Side-chain changes in a nanobody against the methylmalonyl-CoA carboxyltransferase 1.3S subunit

The site on this Bacteroidota protein posed a mixed chemical problem. Its strands and loops presented greasy methionine, isoleucine, leucine and proline side chains among threonines and charged residues. A binder had to cover the nonpolar patches without leaving nearby polar groups, including those of the backbone, buried and unpaired. All structures were computed, and every shift in binding described here was a prediction, not a measurement.

Target sequence: MNGQTRSVEVADKKAGVKKIAHTKATADTHIGTPLQGMLSKVFVKPGDQVKKNTPLFTIEAMKMETTITAPKDFKIEKVVLAEGNLVEADDLVLETN

Starting nanobody: EVQLVESGGGLVQPGGSLRLSCAASGSTFSTYMKAWYRQAPGKGRELVAGINSGGSTNYADSVKGRFTISRDNAKNTLYLQMNSLRPEDTAVYYCAFLIWDDSRNRPYMYWGQGTLVTVSS

In silico complex, binder last:
Amino acid sequence: MNGQTRSVEVADKKAGVKKIAHTKATADTHIGTPLQGMLSKVFVKPGDQVKKNTPLFTIEAMKMETTITAPKDFKIEKVVLAEGNLVEADDLVLETN
Amino acid sequence: EVQLVESGGGLVQPGGSLRLSCAASGSTFSTYMKAWYRQAPGKGRELVAGINSGGSTNYADSVKGRFTISRDNAKNTLYLQMNSLRPEDTAVYYCAFLIWDDSRNRPYMYWGQGTLVTVSS
């Protein structure tokens, strides 16, 4: 099922957004965050076949926005974290084939 | 294995200029962001200037108008031109490259060893 967290639930938590412990990227099929910051945009969806240089997500940290792009072709199996989440290094964002 | 080597630090008088360089050695990588950070005595490491892969730049407010980040993509080298230096710019300056790490299959931040900049009369 391609269900996703509703924006209403995210908005209900916005004023008191808490840092939630997230699953860490530990496998070759995991793409984690490189930095502590905010996951500001996610450009991909489950099922997407991405090509080299496709934007995957953006991390905002220390006044700098950085877009992570694919270095090779792969398929997105899961989007584990949604936009707006505060993240720490190695938090799992995407699962791939 | 990626190594970043900074150069160009030293002692300079207030109002002077320095140009820092950072060269990457190792295999060719996709680089998402290159940045200069600094750490002054008794303080945490802070972003000074960054440049993303598309060429957009960002600067700490304390250095805007005085420092300029630039890069040479063909040489995979990053520069920091520092003008109108002040004593509060005294710090160890670190180069950082955000590169896809093939062994981890994810982006990873690589750091240089640092170069000391001292601004004093």

Residues were numbered sequentially along each chain, not by an antibody scheme. In the starting model, the binder's CDR1 placed Tyr32 against target Ile68 and Thr69, and Met33 against target Met64. Binder Tyr37, Leu47, Asn58 and Asp61 gathered around target Met62 and Lys63. CDR3 spread across target Ala25, Asp28, Ile31, Pro34, Leu35, Ile68, Pro71 and Lys72. Each variant was built on the running best, initially this design, and compared with it.

Should p.Trp100Tyr/p.Met109Trp be made, the prediction ran, recognition of the target would deteriorate sharply. In CDR3, Trp100 had rested on target Ile31 and Pro71, and Met109 on target Leu35. The variant could not be placed reliably on the target, so its new contacts were unknown. A smaller ring at one hydrophobic patch and a bulkier one at the other could each have spoiled the fit, and this variant did not separate them.

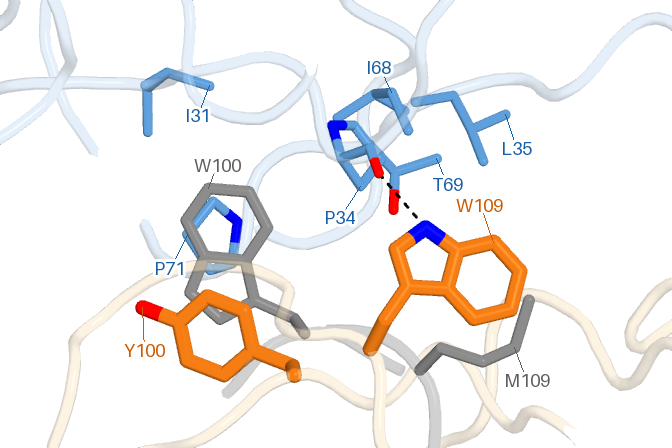
The p.Trp100Tyr/p.Met109Trp changes near target Ile31, Leu35 and Pro71, with old side chains gray, new ones orange and target residues blue. Throughout, dashed lines are the polar contacts of just the one model drawn; the text goes by what most predictions agree on, which may be fewer bonds.

The change p.Tyr32Ile greatly weakened predicted binding. The CDR1 tyrosine had lain against target Ile68 and Thr69 and hydrogen-bonded to the Thr69 backbone, whereas the isoleucine variant found no dependable binding position. Isoleucine kept the hydrophobic character but had neither a flat ring nor a hydroxyl, which suggested that greasiness alone was insufficient.

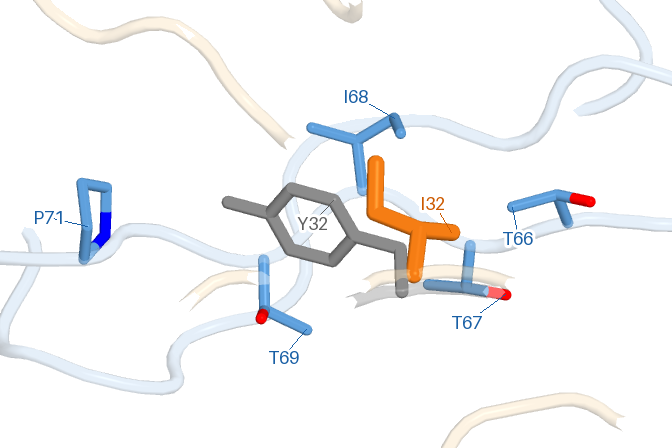
The p.Tyr32Ile variant overlaid on the earlier design's pose, beside target Ile68 and Thr69.

In this binder, p.Tyr32Glu/p.Arg104Ala strongly reduced computed binding. Besides replacing Tyr32, it shortened a CDR3 arginine that had only grazed target His30. No trustworthy complex emerged. A carboxylate seemed a poor substitute for a ring next to target Ile68, although the loss of the arginine could also have contributed.

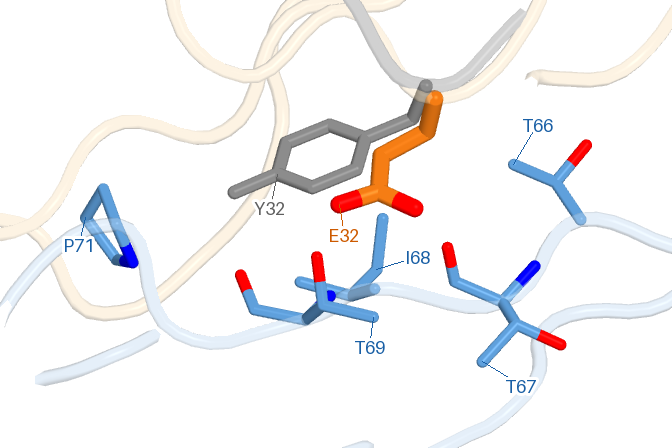
The p.Tyr32Glu change beside target Ile68 and Thr69, with the variant overlaid on the earlier design's pose.

The p.Ser30Asn mutation left predicted affinity for the target about where it was. Ser30, in CDR1, had made no persistent contact, and the longer asparagine just brushed target Pro71. Exchanging small polar groups at the rim apparently buried too little to matter, and the serine was kept.

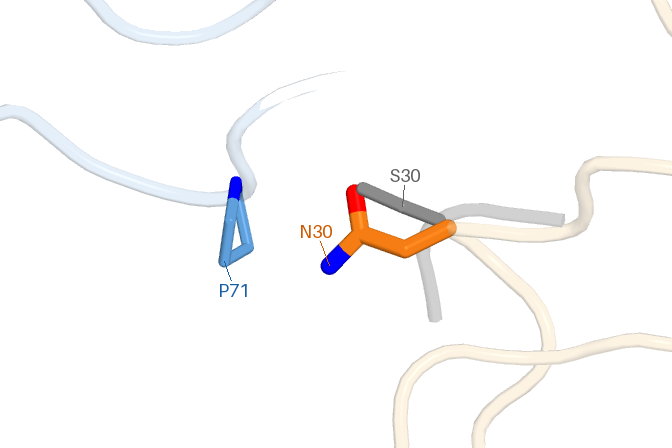
The p.Ser30Asn change near target Pro71.

Should p.Tyr32Trp be made, recognition was expected to deteriorate severely. The tyrosine's contacts with target Ile68 and Thr69 gave way to a complex too uncertain to interpret. Aromaticity was evidently not enough either: the indole was wider, and its NH probably could not stand in for the hydroxyl at the tip of tyrosine.

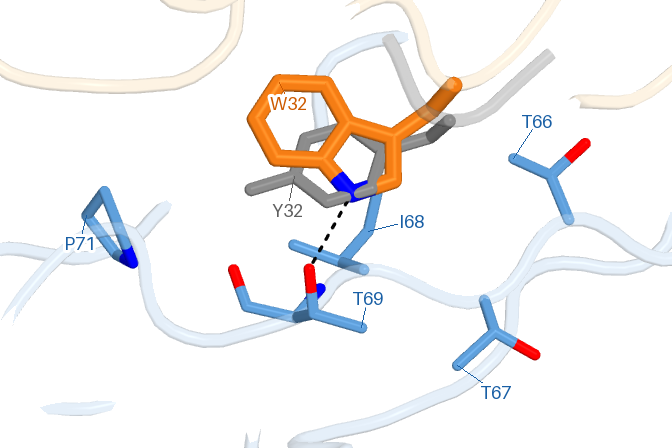
The p.Tyr32Trp change beside target Ile68 and Thr69.

The change p.Gly50Tyr improved predicted binding. Gly50, in CDR2, had scarcely reached target Met64. The tyrosine packed against that methionine and formed a hydrogen bond with the backbone of target Glu65, plausibly filling vacant space while pairing a strand's polar group. The binder's framework also resettled: Tyr37 gained a hydrogen bond to the target Met62 backbone, Trp111 came against Met62, and Leu47 moved from Met62 to target Lys63. This variant became the running best, and Tyr50 was carried forward.

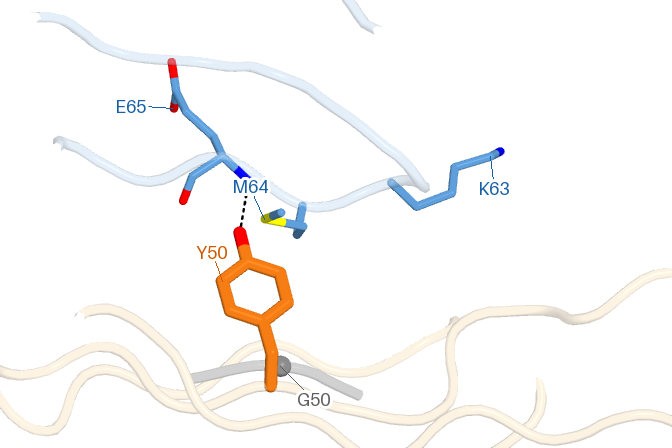
The p.Gly50Tyr change beside target Lys63, Met64 and Glu65.

In this binder, p.Trp100Tyr/p.Tyr108His reduced modelled binding by a wide margin. Within CDR3, Trp100 had covered target Ile31 and Pro71, while Tyr108 had only skimmed target Pro34. The variant yielded no credible pose. Suspicion fell on position 100, which had more contact to lose, but the histidine could not be cleared.

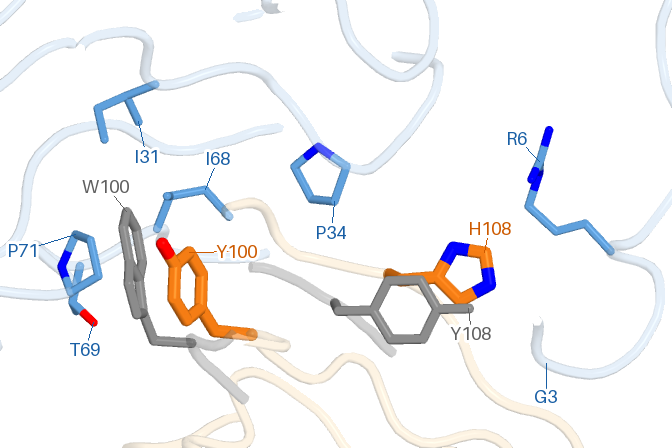
The p.Trp100Tyr/p.Tyr108His changes near target Ile31, Pro34 and Pro71.

The p.Tyr108Phe mutation essentially spared predicted affinity. Phenylalanine touched target Pro34 as lightly as tyrosine had, so the hydroxyl appeared to add little at the interface. The running best stayed as it was.

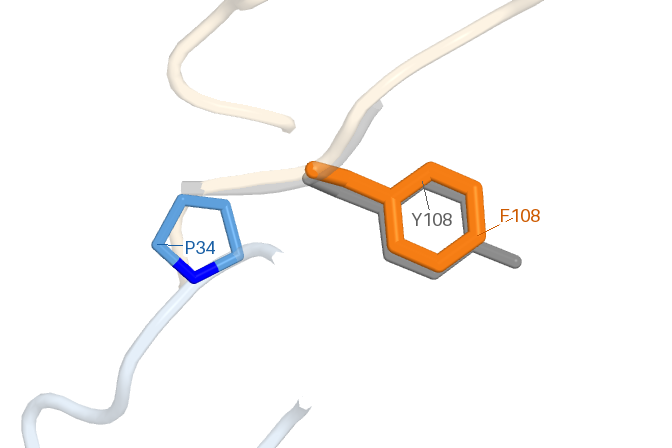
The p.Tyr108Phe change near target Pro34.

Should p.Tyr32Arg be made, the calculations indicated, recognition would deteriorate greatly. Arginine offered length and hydrogen-bond donors, yet no reliable arrangement replaced the tyrosine's hold on target Ile68 and Thr69. A flexible, charged side chain was presumably costly to fix against this partly nonpolar surface.

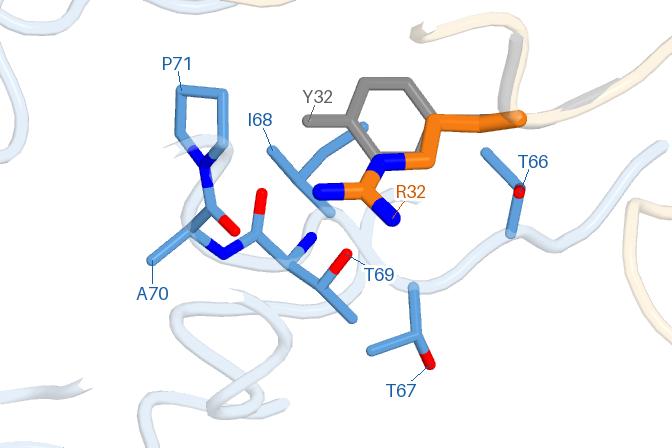
The p.Tyr32Arg variant overlaid on the earlier design's pose, near target Ile68, Thr69 and Pro71.

The change p.Tyr32Thr weakened computed binding drastically, again leaving the complex undefined. Threonine retained a hydroxyl, but held it close to the binder's main chain, probably too far from the target Thr69 backbone and with little surface for Ile68. Taken together, the substitutions at position 32 suggested that tyrosine's ring, reach and hydroxyl worked as a unit.

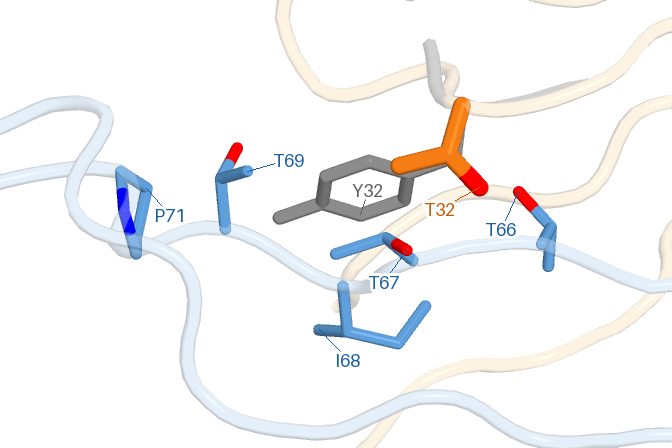
The p.Tyr32Thr variant overlaid on the earlier design's pose, beside target Ile68 and Thr69.

In this binder, p.Tyr108Val did not appreciably alter predicted binding. Valine kept the glancing contact with target Pro34, so a ring seemed unnecessary there. Elsewhere, binder Tyr32 gained a backbone hydrogen bond to target Thr66, and binder Met33 packed on the same threonine. These additions brought no clear advantage, and the valine was not carried forward.

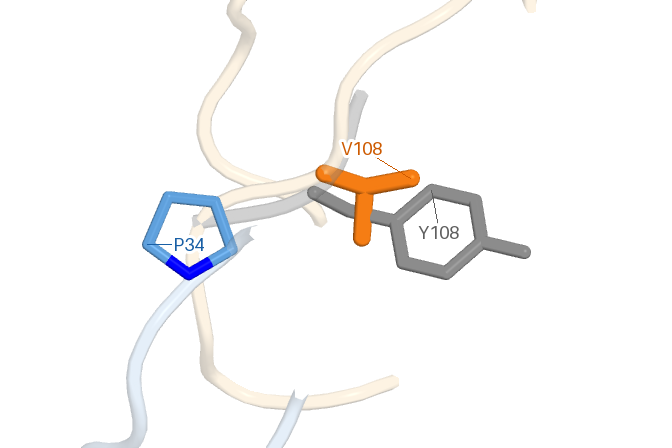
The p.Tyr108Val change near target Pro34.

The p.Trp100Tyr mutation severely compromised predicted affinity. The tryptophan had spanned target Ile31 and Pro71, and with tyrosine the binder had no well-defined position. Made alone, this change proved sufficient for a loss like those of the paired variants that contained it, although their other changes were not thereby shown to be harmless. The likely reason was that a single ring covered less of the nonpolar patch than the fused indole did.

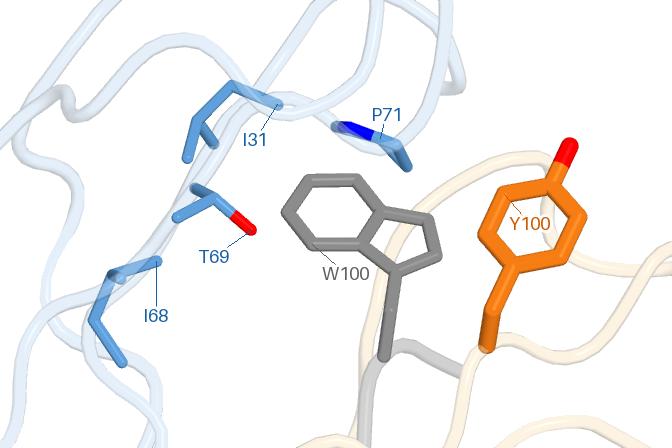
The p.Trp100Tyr change among target Ile31, Ile68 and Pro71.

Should p.Asn105Asp be made, recognition was predicted to deteriorate steeply. Asn105, in CDR3, had packed against target Asp28 and hydrogen-bonded to its backbone, and the aspartate variant gave no convincing complex. The two side chains were almost the same shape, which pointed to chemistry as the cause. Aspartate lacked the amide's hydrogen-bond donor and would have brought a negative charge up to an acidic residue.

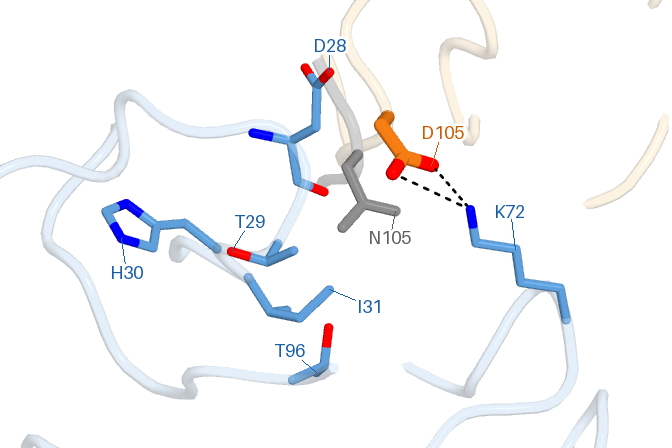
The p.Asn105Asp change near target Asp28, Thr29 and Lys72.

The change p.Tyr50Arg greatly weakened modelled binding. Like the tyrosine, arginine packed on target Met64 and hydrogen-bonded to the Glu65 backbone, so the local contacts did not explain the loss. The differences lay nearby. Binder Leu47 gained contact with Met64, but binder Met33 lost it, and binder Tyr37 lost both its packing and its hydrogen bond at target Met62. The rigid ring may have supported this cluster in a way that a flexible, charged chain could not.

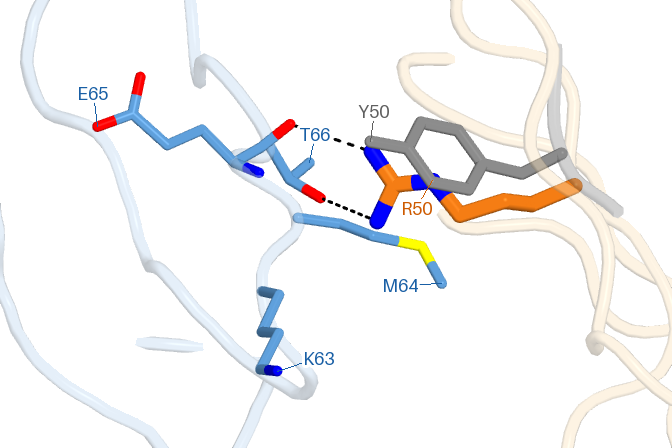
The p.Tyr50Arg change beside target Lys63, Met64, Glu65 and Thr66.

In this binder, p.Met33Phe reduced predicted binding. The CDR1 methionine had touched target Met64, and phenylalanine reached both Met64 and Thr66. However, the hydrogen bonds from binder Tyr37 to the target Met62 backbone and from binder Tyr50 to the target Glu65 backbone disappeared, as did the contact of binder Leu47 with target Lys63. The stiffer ring seemed to win its extra packing by displacing its neighbors, and Met33 was retained.

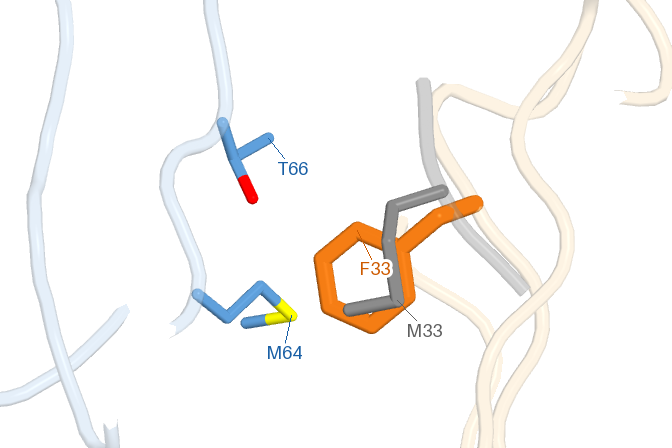
The p.Met33Phe change beside target Met64 and Thr66.

The p.Phe29Ser/p.Tyr108Phe mutations boosted predicted affinity for the target. Position 29, in CDR1, made no lasting target contact with either side chain, and position 108 still only grazed target Pro34. The gains appeared elsewhere: binder Tyr32 formed a backbone hydrogen bond to target Thr66, binder Met33 packed on Thr66, and binder Asn52 hydrogen-bonded to the target Glu65 backbone. Since p.Tyr108Phe alone had been neutral, Ser29 or the combination seemed responsible, perhaps by letting CDR1 settle differently. Ser29 was never tested alone, and similar Thr66 contacts had arisen with p.Tyr108Val without benefit, so the mechanism remained uncertain. Both changes were carried forward.

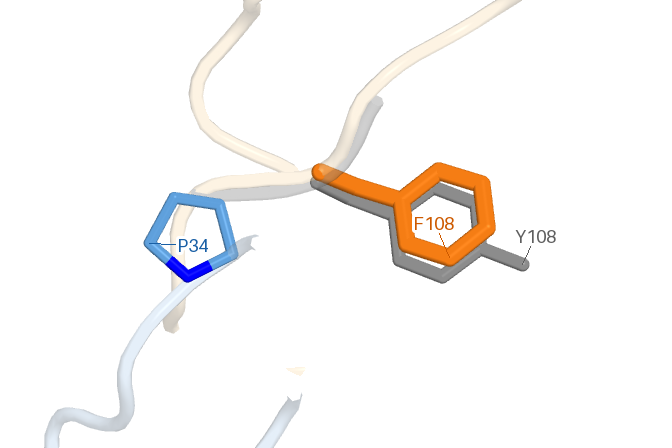
The p.Tyr108Phe change near target Pro34.

The best design overall therefore carried p.Phe29Ser/p.Gly50Tyr/p.Tyr108Phe. It was predicted to bind far better than the starting nanobody, with a confidently modelled interface.

Final nanobody: EVQLVESGGGLVQPGGSLRLSCAASGSTSSTYMKAWYRQAPGKGRELVAYINSGGSTNYADSVKGRFTISRDNAKNTLYLQMNSLRPEDTAVYYCAFLIWDDSRNRPFMYWGQGTLVTVSS

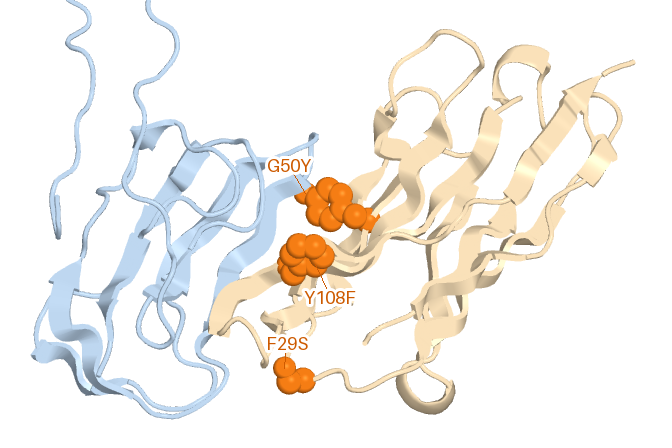
The whole final complex, with the target pale blue, the binder pale orange and the side chains that differ from the start as orange spheres.

For this target, the predictions favored side chains that combined nonpolar packing with hydrogen bonds to the target backbone. Binder Tyr32 did this at target Ile68 and Thr69, and binder Tyr50 at target Met64 and Glu65. Binder position 100 called for tryptophan's broad ring over target Ile31, Ile68 and Pro71, position 105 for a neutral amide beside target Asp28, and position 33 for a pliable methionine against target Met64 and Thr66. In the final model, binder Tyr37, Leu47 and Trp111 also held target Met62 and Lys63, binder Asn52 bonded to target Glu65 and Thr66, binder Leu98, Pro107 and Met109 covered target Pro34 and Leu35, and binder Arg106 formed a salt bridge with target Asp90, though none of these was varied alone. Peripheral binder positions 30 and 108 tolerated the single changes tried. The predictions argued against replacing Tyr32, shrinking Trp100, putting a positive charge at 50 or a negative one at 105, and adding bulk at 33 at the expense of neighboring hydrogen bonds.